# Substitutions in a minibinder against a DUF4352 protein

The target is a DUF4352 domain-containing protein from Actinomycetota. Its site consists mainly of β-strands, with loops at the margins, and the starting design is a 79-residue minibinder.

Target sequence: MAKVQAAILSDVAYIRDGLVYLLAGGINRVTTELPGTLNVALTVMVELEAIEFGQTHQITVKIVHADSATRVGEASGQFHSGDTSKLGPGEPMLLPLVVPLKGINLPMYGPYDIHVSVNGEPQQLLTFRALAPRR

Starting binder sequence: LLEKARAYVEDFLPGGEILEEEIEEYFDEGEDATVIIFYIRYRKKEGGEEEEYNAIFIYIFDKDGNLIFPFELAIRDLN

Structure prediction before any mutation:
């Protein structure tokens, strides 16, 4: 089954030559006035076993304000393994995906949970806090 | 290849109304592949309710024009 090896928040992320390039990785605090807007990149590293090649896979990201249980946003999508011709027999694929978490409003300060699921299975939980700017 | 990629986007968005669209296309010389990215804001009715989404569609084509990677993602604010 498809498995998330790692997930990380950053300011910017993009894929080139099957590799992730990111700036300011490891975000767990977002400083903003309210109402705020989330503007980060979520990178998800998915491992696919050979029997999963050629299948369409689903990814779901749900963002919840932890203290109020308010759902503030979600992303859902699908992906497919890429070119597998360069892999050895039985070799798993490590597939990076970048989920741009933009345009999601942050209505409150405090902790938020990001739940990442693949094919309906929970895989990762990330957290961040929304904080007021210091004066 | 742009028209082929657009057909994939339309298959994903049956009945959706495109409100904004930006397209990025470039050739990755290291992989000998063409990358086409759509950034789309769209509106769609599901069960009588209209929903708005921000979406990204990434399609990578090899040198022969075969699709080797599709990634299609829709994002919405629930606030």
């Amino acid at each position: 089954m498809a498995k998330v090896q790692a997930a990380i928040l950053s300011d910017v992320a993009y894929i080139r030559d099957g590799l992730v390039y990111l700036l300011a990785g490891g975000i767990n605090r977002v400083t903003t006035e309210l109402p705020g807007t989330l503007n980060v990149a979520l990178t998800v590293m998915v491992e696919l076993e050979a029997i999963e090649f050629g299948q369409t896979h689903q990814i779901t990201v749900k963002i919840v304000h932890a203290d109020s249980a308010t759902r503030v946003g979600e992303a859902s999508g699908q992906f497919h393994s890429g070119d597998t011709s360069k892999l050895g027999p039985g070799e798993p694929m490590l597939l990076p995906l970048v989920v741009p978490l933009k345009g999601i409003n942050l209505p409150m300060y405090g902790p938020y949970d990001i739940h990442v699921s693949v094919n309906g299975e929970p895989q990762q939980l990330l957290t961040f806090r929304a904080l007021a700017p210091r004066r | 290849l742009l028209e082929k990629a657009r057909a994939y986007v339309e298959d994903f968005l049956p009945g959706g109304e495109i409100l904004e669209e930006e397209i990025e296309e470039y050739f990755d010389e290291g992989e000998d592949a063409t990358v086409i990215i759509f950034y789309i804001r769209y509106r769609k009715k599901e069960g009588g309710e209209e929903e708005e989404y921000n979406a990204i569609f990434i399609y990578i084509f090899d040198k022969d024009g075969n699709l080797i990677f599709p990634f299609e993602l829709a994002i919405r604010d629930l606030n």

All structures and binding outcomes described here come from computation, not measurement.

The binder's fourth strand pairs with the target strand running through V72, E74, S76 and Q78. Each design modifies the template, meaning the best binder so far, and substitutions always refer to binder residues.

## 1. R76→I

R76→I, in strand 4, scores far below the starting template. The arginine packs against target E74 and forms a salt bridge with it, alongside backbone pairing. With isoleucine, the binder cannot be placed reliably, which suggests that the long, charged side chain helps anchor the strand.

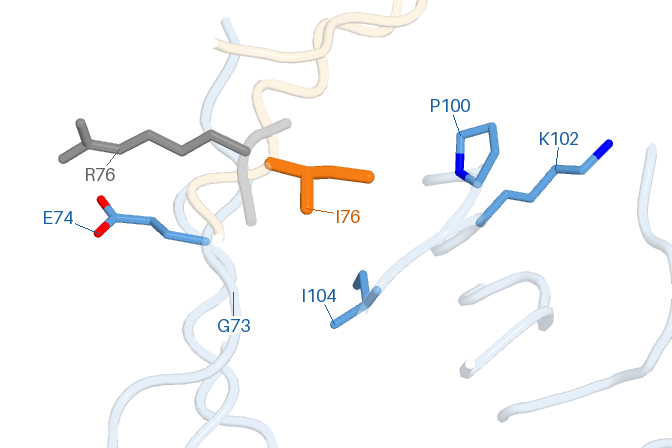
R76→I near target E74, P100 and I104, with the old side chain gray, the new one orange and target residues blue. Throughout, dashed lines are the polar contacts of just the one model drawn; the text follows the consensus of the predictions, so the two can differ.

## 2. I75→V

Predicted affinity increases with I75→V in strand 4, and this design becomes the template. Valine keeps isoleucine's packing against target A75 and I104 but not P100. Binder L73 gains target G77, while binder F12 loses target Q78. The smaller side chain may let the paired strands settle together.

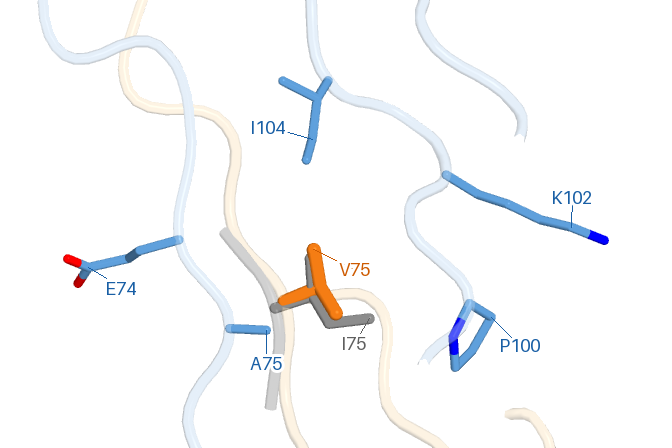
I75→V among target A75, P100 and I104.

## 3. Y26→W and R76→A

Together, Y26→W and R76→A are predicted to weaken binding greatly. In the template, binder Y26 in strand 1 hydrogen-bonds to the target I15 backbone and lies against target R16. The new design has no dependable bound structure. Losing the salt bridge to target E74 is a plausible cause, although tryptophan may contribute.

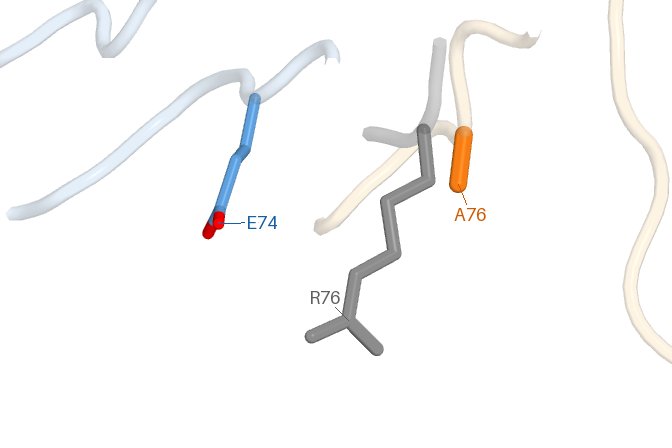
R76→A beside target E74.

## 4. P70→L

P70→L, in strand 4, outperforms the template in silico and is carried forward. Leucine retains the backbone hydrogen bond to target H80 but packs against target Q78 instead of H80, and binder F71 gains target V98. Proline fits β-strands poorly, so releasing its backbone constraint may explain the gain.

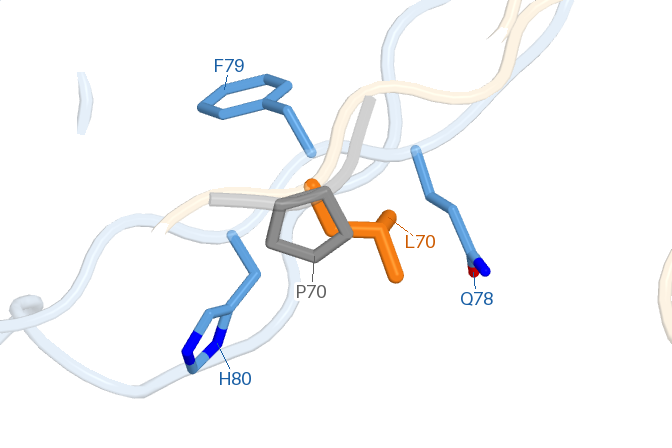
P70→L beside target Q78, F79 and H80.

## 5. Y39→R and D77→N

Y39→R with D77→N leaves predicted affinity essentially unchanged, and neither is kept. Position 39, in strand 2, makes no persistent target contact with either side chain. In strand 4, asparagine preserves packing against target I104 and N105 and the bond to the N105 backbone, but loses the bond to its side chain.

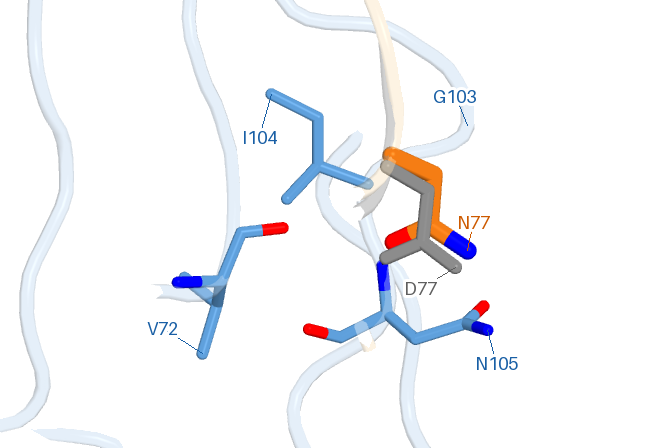
D77→N near target G103, I104 and N105.

## 6. D77→N

Alone, D77→N scores about level with the template, which stays in place. Asparagine again bonds to the target N105 backbone, this time giving up both the side-chain bond and packing against target I104. The aspartate's charge therefore appears dispensable.

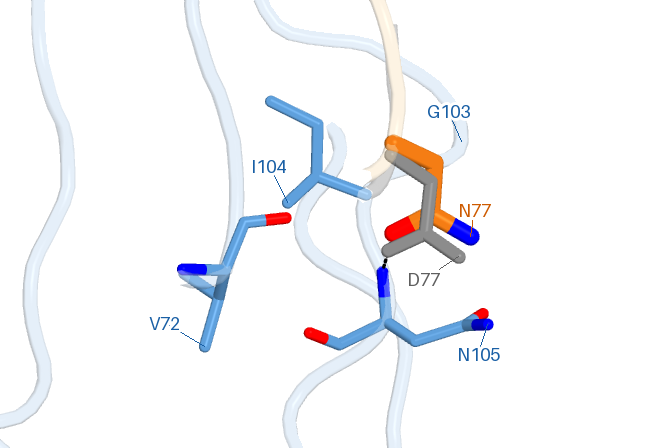
D77→N with target V72, I104 and N105.

## 7. E72→Y

Predicted affinity falls with E72→Y in strand 4. Tyrosine maintains glutamate's hydrogen bonds to target Q78 and adds packing against target G77 and Q78. Nearby, binder L70 shifts from target Q78 to H80, and binder F71 from target V98 to F79. The ring may displace its neighbors, though the contacts give no clear cause.

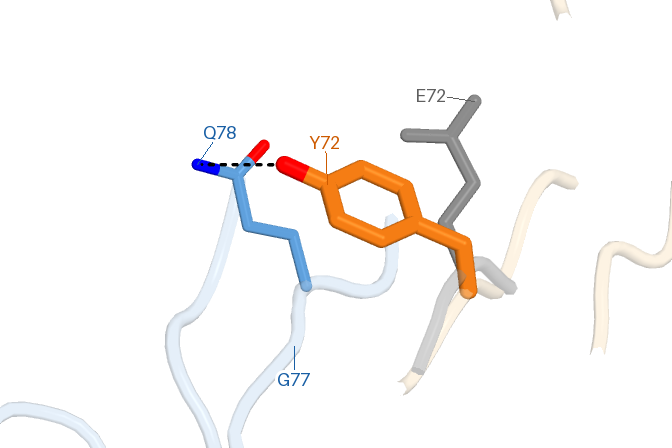
E72→Y beside target G77 and Q78.

## 8. L73→E

L73→E, in the middle of strand 4, underperforms by a wide margin in silico. Leucine rests against target A75, S76, G77 and V99, and glutamate still reaches all but S76. The likely penalty is chemical: a carboxylate must shed water to enter this largely nonpolar patch and finds no compensating charge.

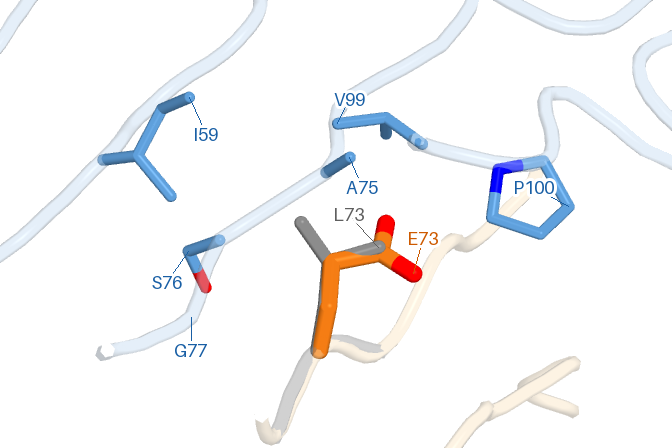
L73→E among target I59, A75, G77 and V99.

## 9. E31→Y

The loop substitution E31→Y has little effect on predicted affinity and is not retained. Glutamate forms a salt bridge with target K86 but sits near the similarly charged target D17. Tyrosine instead contacts target D17, G18 and T84 and hydrogen-bonds to the G18 backbone. These gains and losses may cancel.

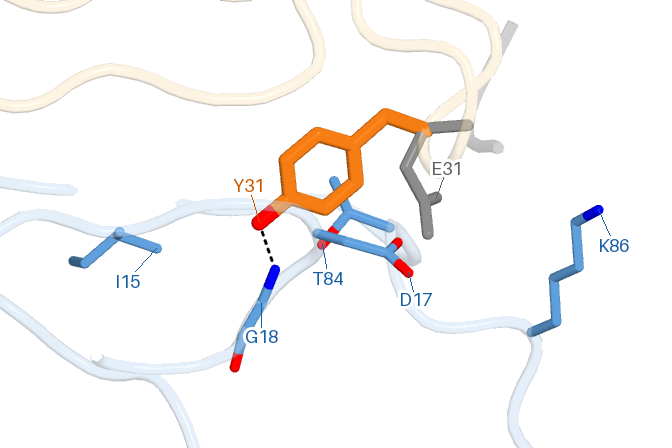
E31→Y near target D17, G18, T84 and K86.

## 10. G30→E

G30→E, in the same loop, scores on a par with the template and is set aside. Glycine and glutamate both only graze target K86, so the added charge yields no salt bridge.

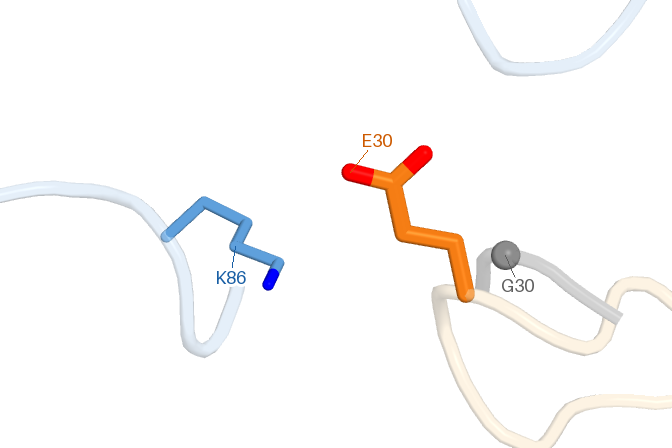
G30→E near target K86.

## 11. L78→R

L78→R, in the C-terminal loop, is predicted to weaken binding. Arginine keeps leucine's backbone pairing with target V72 and its packing along target R71 to G73, and also reaches target E74. However, it places a positive charge close to target R71, and repulsion probably outweighs the added contact.

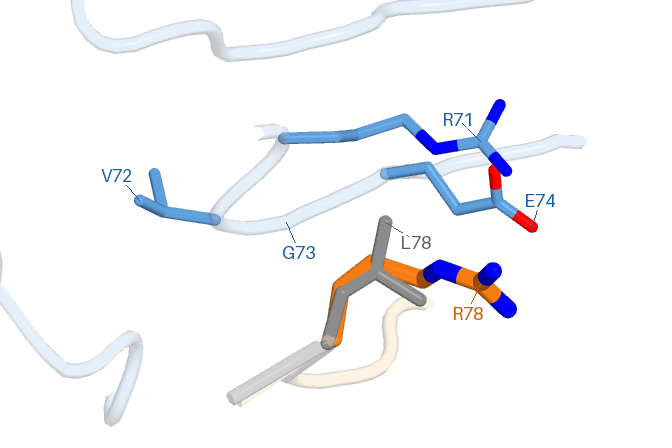
L78→R alongside target R71, V72, G73 and E74.

## 12. I68→Q and F71→Y

Predicted affinity holds roughly steady with I68→Q and F71→Y in strand 4, leaving the template as it is. Position 68 bonds to target G82 through its backbone with either side chain. Tyrosine preserves phenylalanine's packing against target L97 and V98 and adds a hydrogen bond to the V98 backbone, without evident benefit.

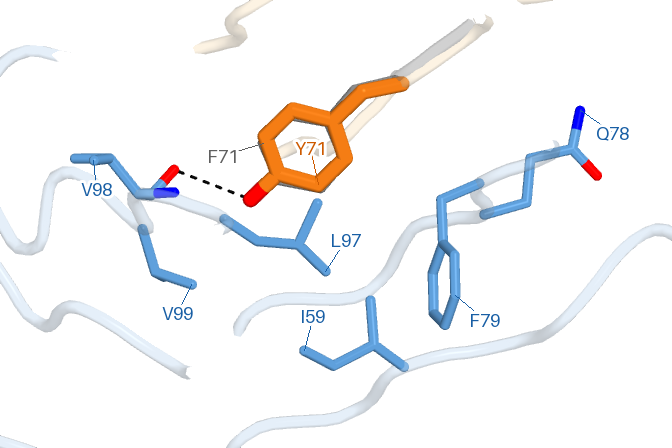
F71→Y near target F79, L97 and V98.

## 13. F27→Y

F27→Y, in strand 1, performs much like the template in silico and is not adopted. Neither ring has a lasting contact with the target, which probably explains why the added hydroxyl matters little.

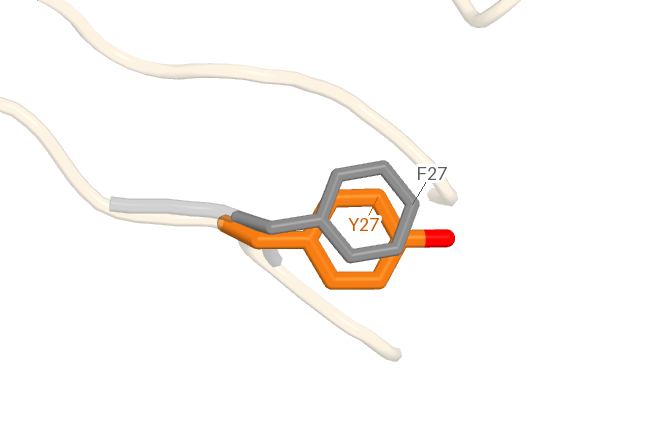
F27→Y, with no target residue near enough to show.

## 14. L70→I

With L70→I, predicted affinity is about the same, and leucine stays. Isoleucine keeps the backbone bond to target H80 but loses packing against target Q78. This suggests that leucine's earlier gain owes more to removing proline than to touching that glutamine.

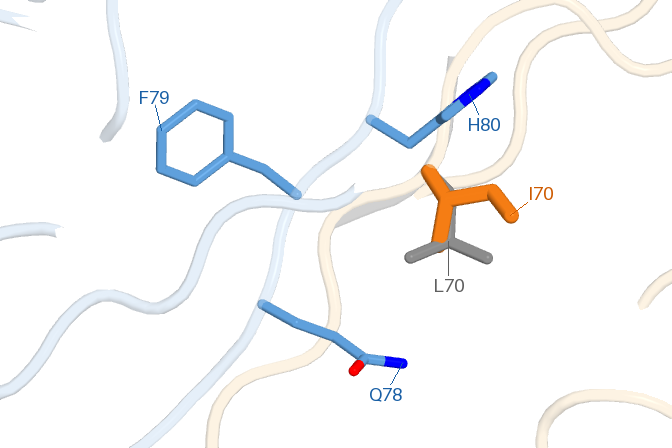
L70→I beside target Q78, F79 and H80.

## 15. F69→W and F71→A

Predicted affinity decreases sharply when F69→W and F71→A are combined in strand 4. Tryptophan still covers target L95 and L97, exchanging target S81 for H80. Alanine only brushes the surface, whereas binder F71 packs against target L97 and V98, and binder L73 also loses target A75 and S76. Lost hydrophobic packing is a likely cause, but neither substitution is tested alone.

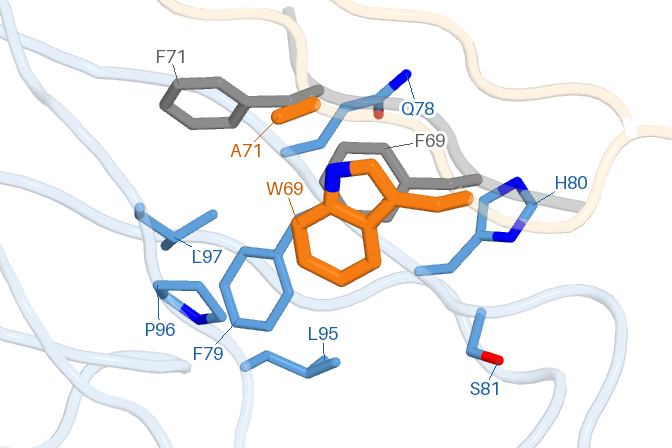
F69→W and F71→A near target F79, H80, L95 and L97.

## 16. F27→K

F27→K scores close to the template and is not kept. Lysine, like phenylalanine, makes no sustained target contact, although binder E29 gains a backbone hydrogen bond to target D17. Position 27 seems to tolerate very different chemistries.

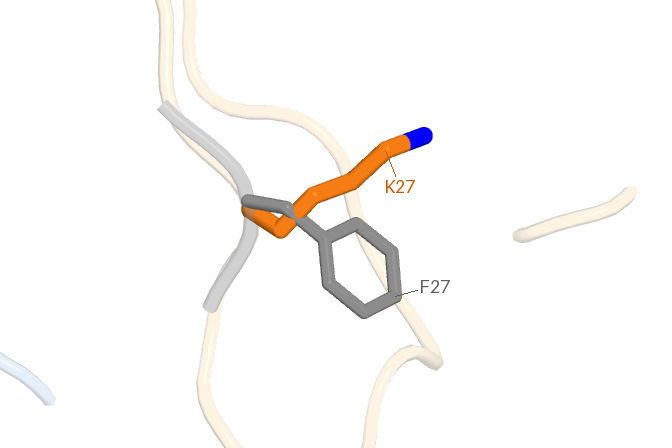
F27→K, with no target residue within drawing range.

## 17. D28→I and I68→L

D28→I with I68→L is predicted to leave binding much as it is, so the template stands. In strand 1, isoleucine removes a negative charge near target D17 but scarcely contacts that residue. Leucine preserves backbone pairing with target G82. The original like-charge approach appears to cost little.

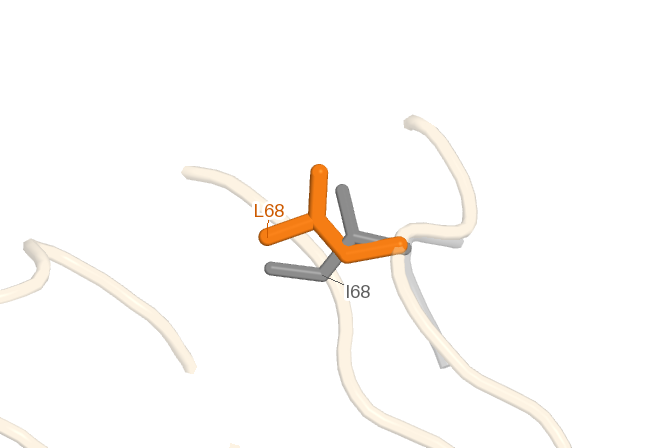
I68→L, shown with no target residue nearby.

## 18. E72→K and R76→Q

The design carrying E72→K and R76→Q scores below the template. Lysine keeps the hydrogen bonds to target Q78. Glutamine retains backbone pairing with target E74 but loses arginine's packing and salt bridge. That loss fits the other results at position 76, although lysine may share responsibility.

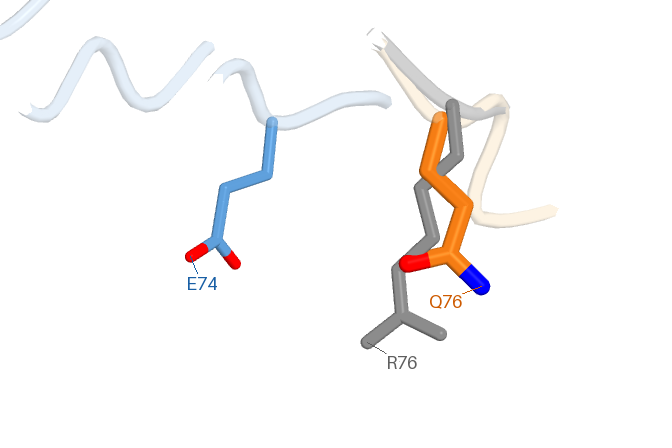
R76→Q beside target E74.

## 19. P14→D and L70→F

Predicted affinity rises with P14→D and L70→F, and both enter the template. Loop position 14 has no stable target contact before or after. Phenylalanine keeps the backbone bond to target H80 and extends packing from target Q78 to T56, F79 and H80, while binder F71 shifts from target V98 to F79. The broader aromatic contact plausibly helps, but its effect is not separated from that of P14→D.

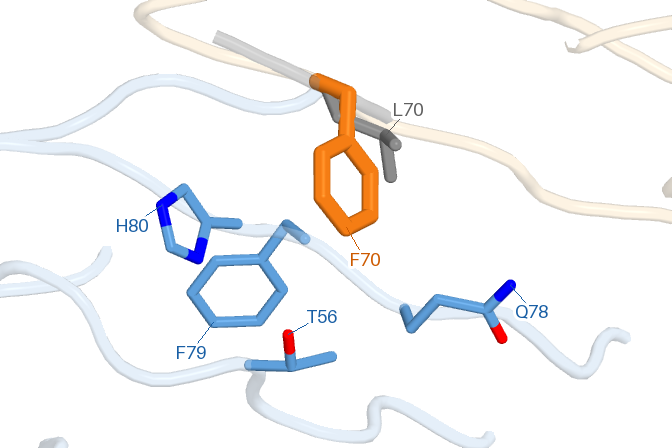
L70→F among target T56, Q78, F79 and H80.

## The final design and what the predictions favor

Design 19 is the best overall and scores far above the starting binder, with a confidently predicted interface. Its net substitutions are P14→D, P70→F and I75→V.

Final binder sequence: LLEKARAYVEDFLDGGEILEEEIEEYFDEGEDATVIIFYIRYRKKEGGEEEEYNAIFIYIFDKDGNLIFFFELAVRDLN

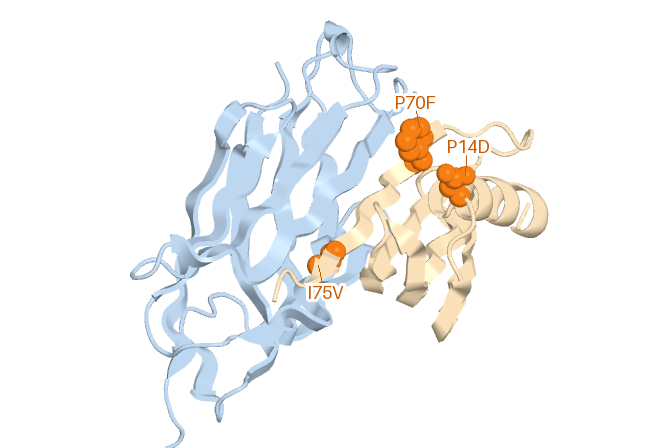
The final complex, with the target pale blue, the binder pale orange and side chains that differ from the start as orange spheres.

The predictions favor a binder strand whose backbone pairs along target V72 to G82, supported by hydrophobic side chains. On the binder, these are leucine at 73 against target A75 and V99, valine rather than isoleucine at 75, and probably aromatic rings at 69 and 71 over target L95 and L97. Binder position 70 does better with a sizable hydrophobic residue than with proline, and the best design has phenylalanine there, together with P14→D. Among polar residues, the predictions favor arginine at 76 opposite target E74, and glutamate over tyrosine at 72.

Binder positions 27, 28, 30, 31, 39, 68 and 77 tolerate the substitutions tried, with no clear predicted gain. The predictions argue against removing the arginine at 76, burying a negative charge at 73, placing a positive charge at 78 beside target R71 and, less certainly, stripping the ring from 71.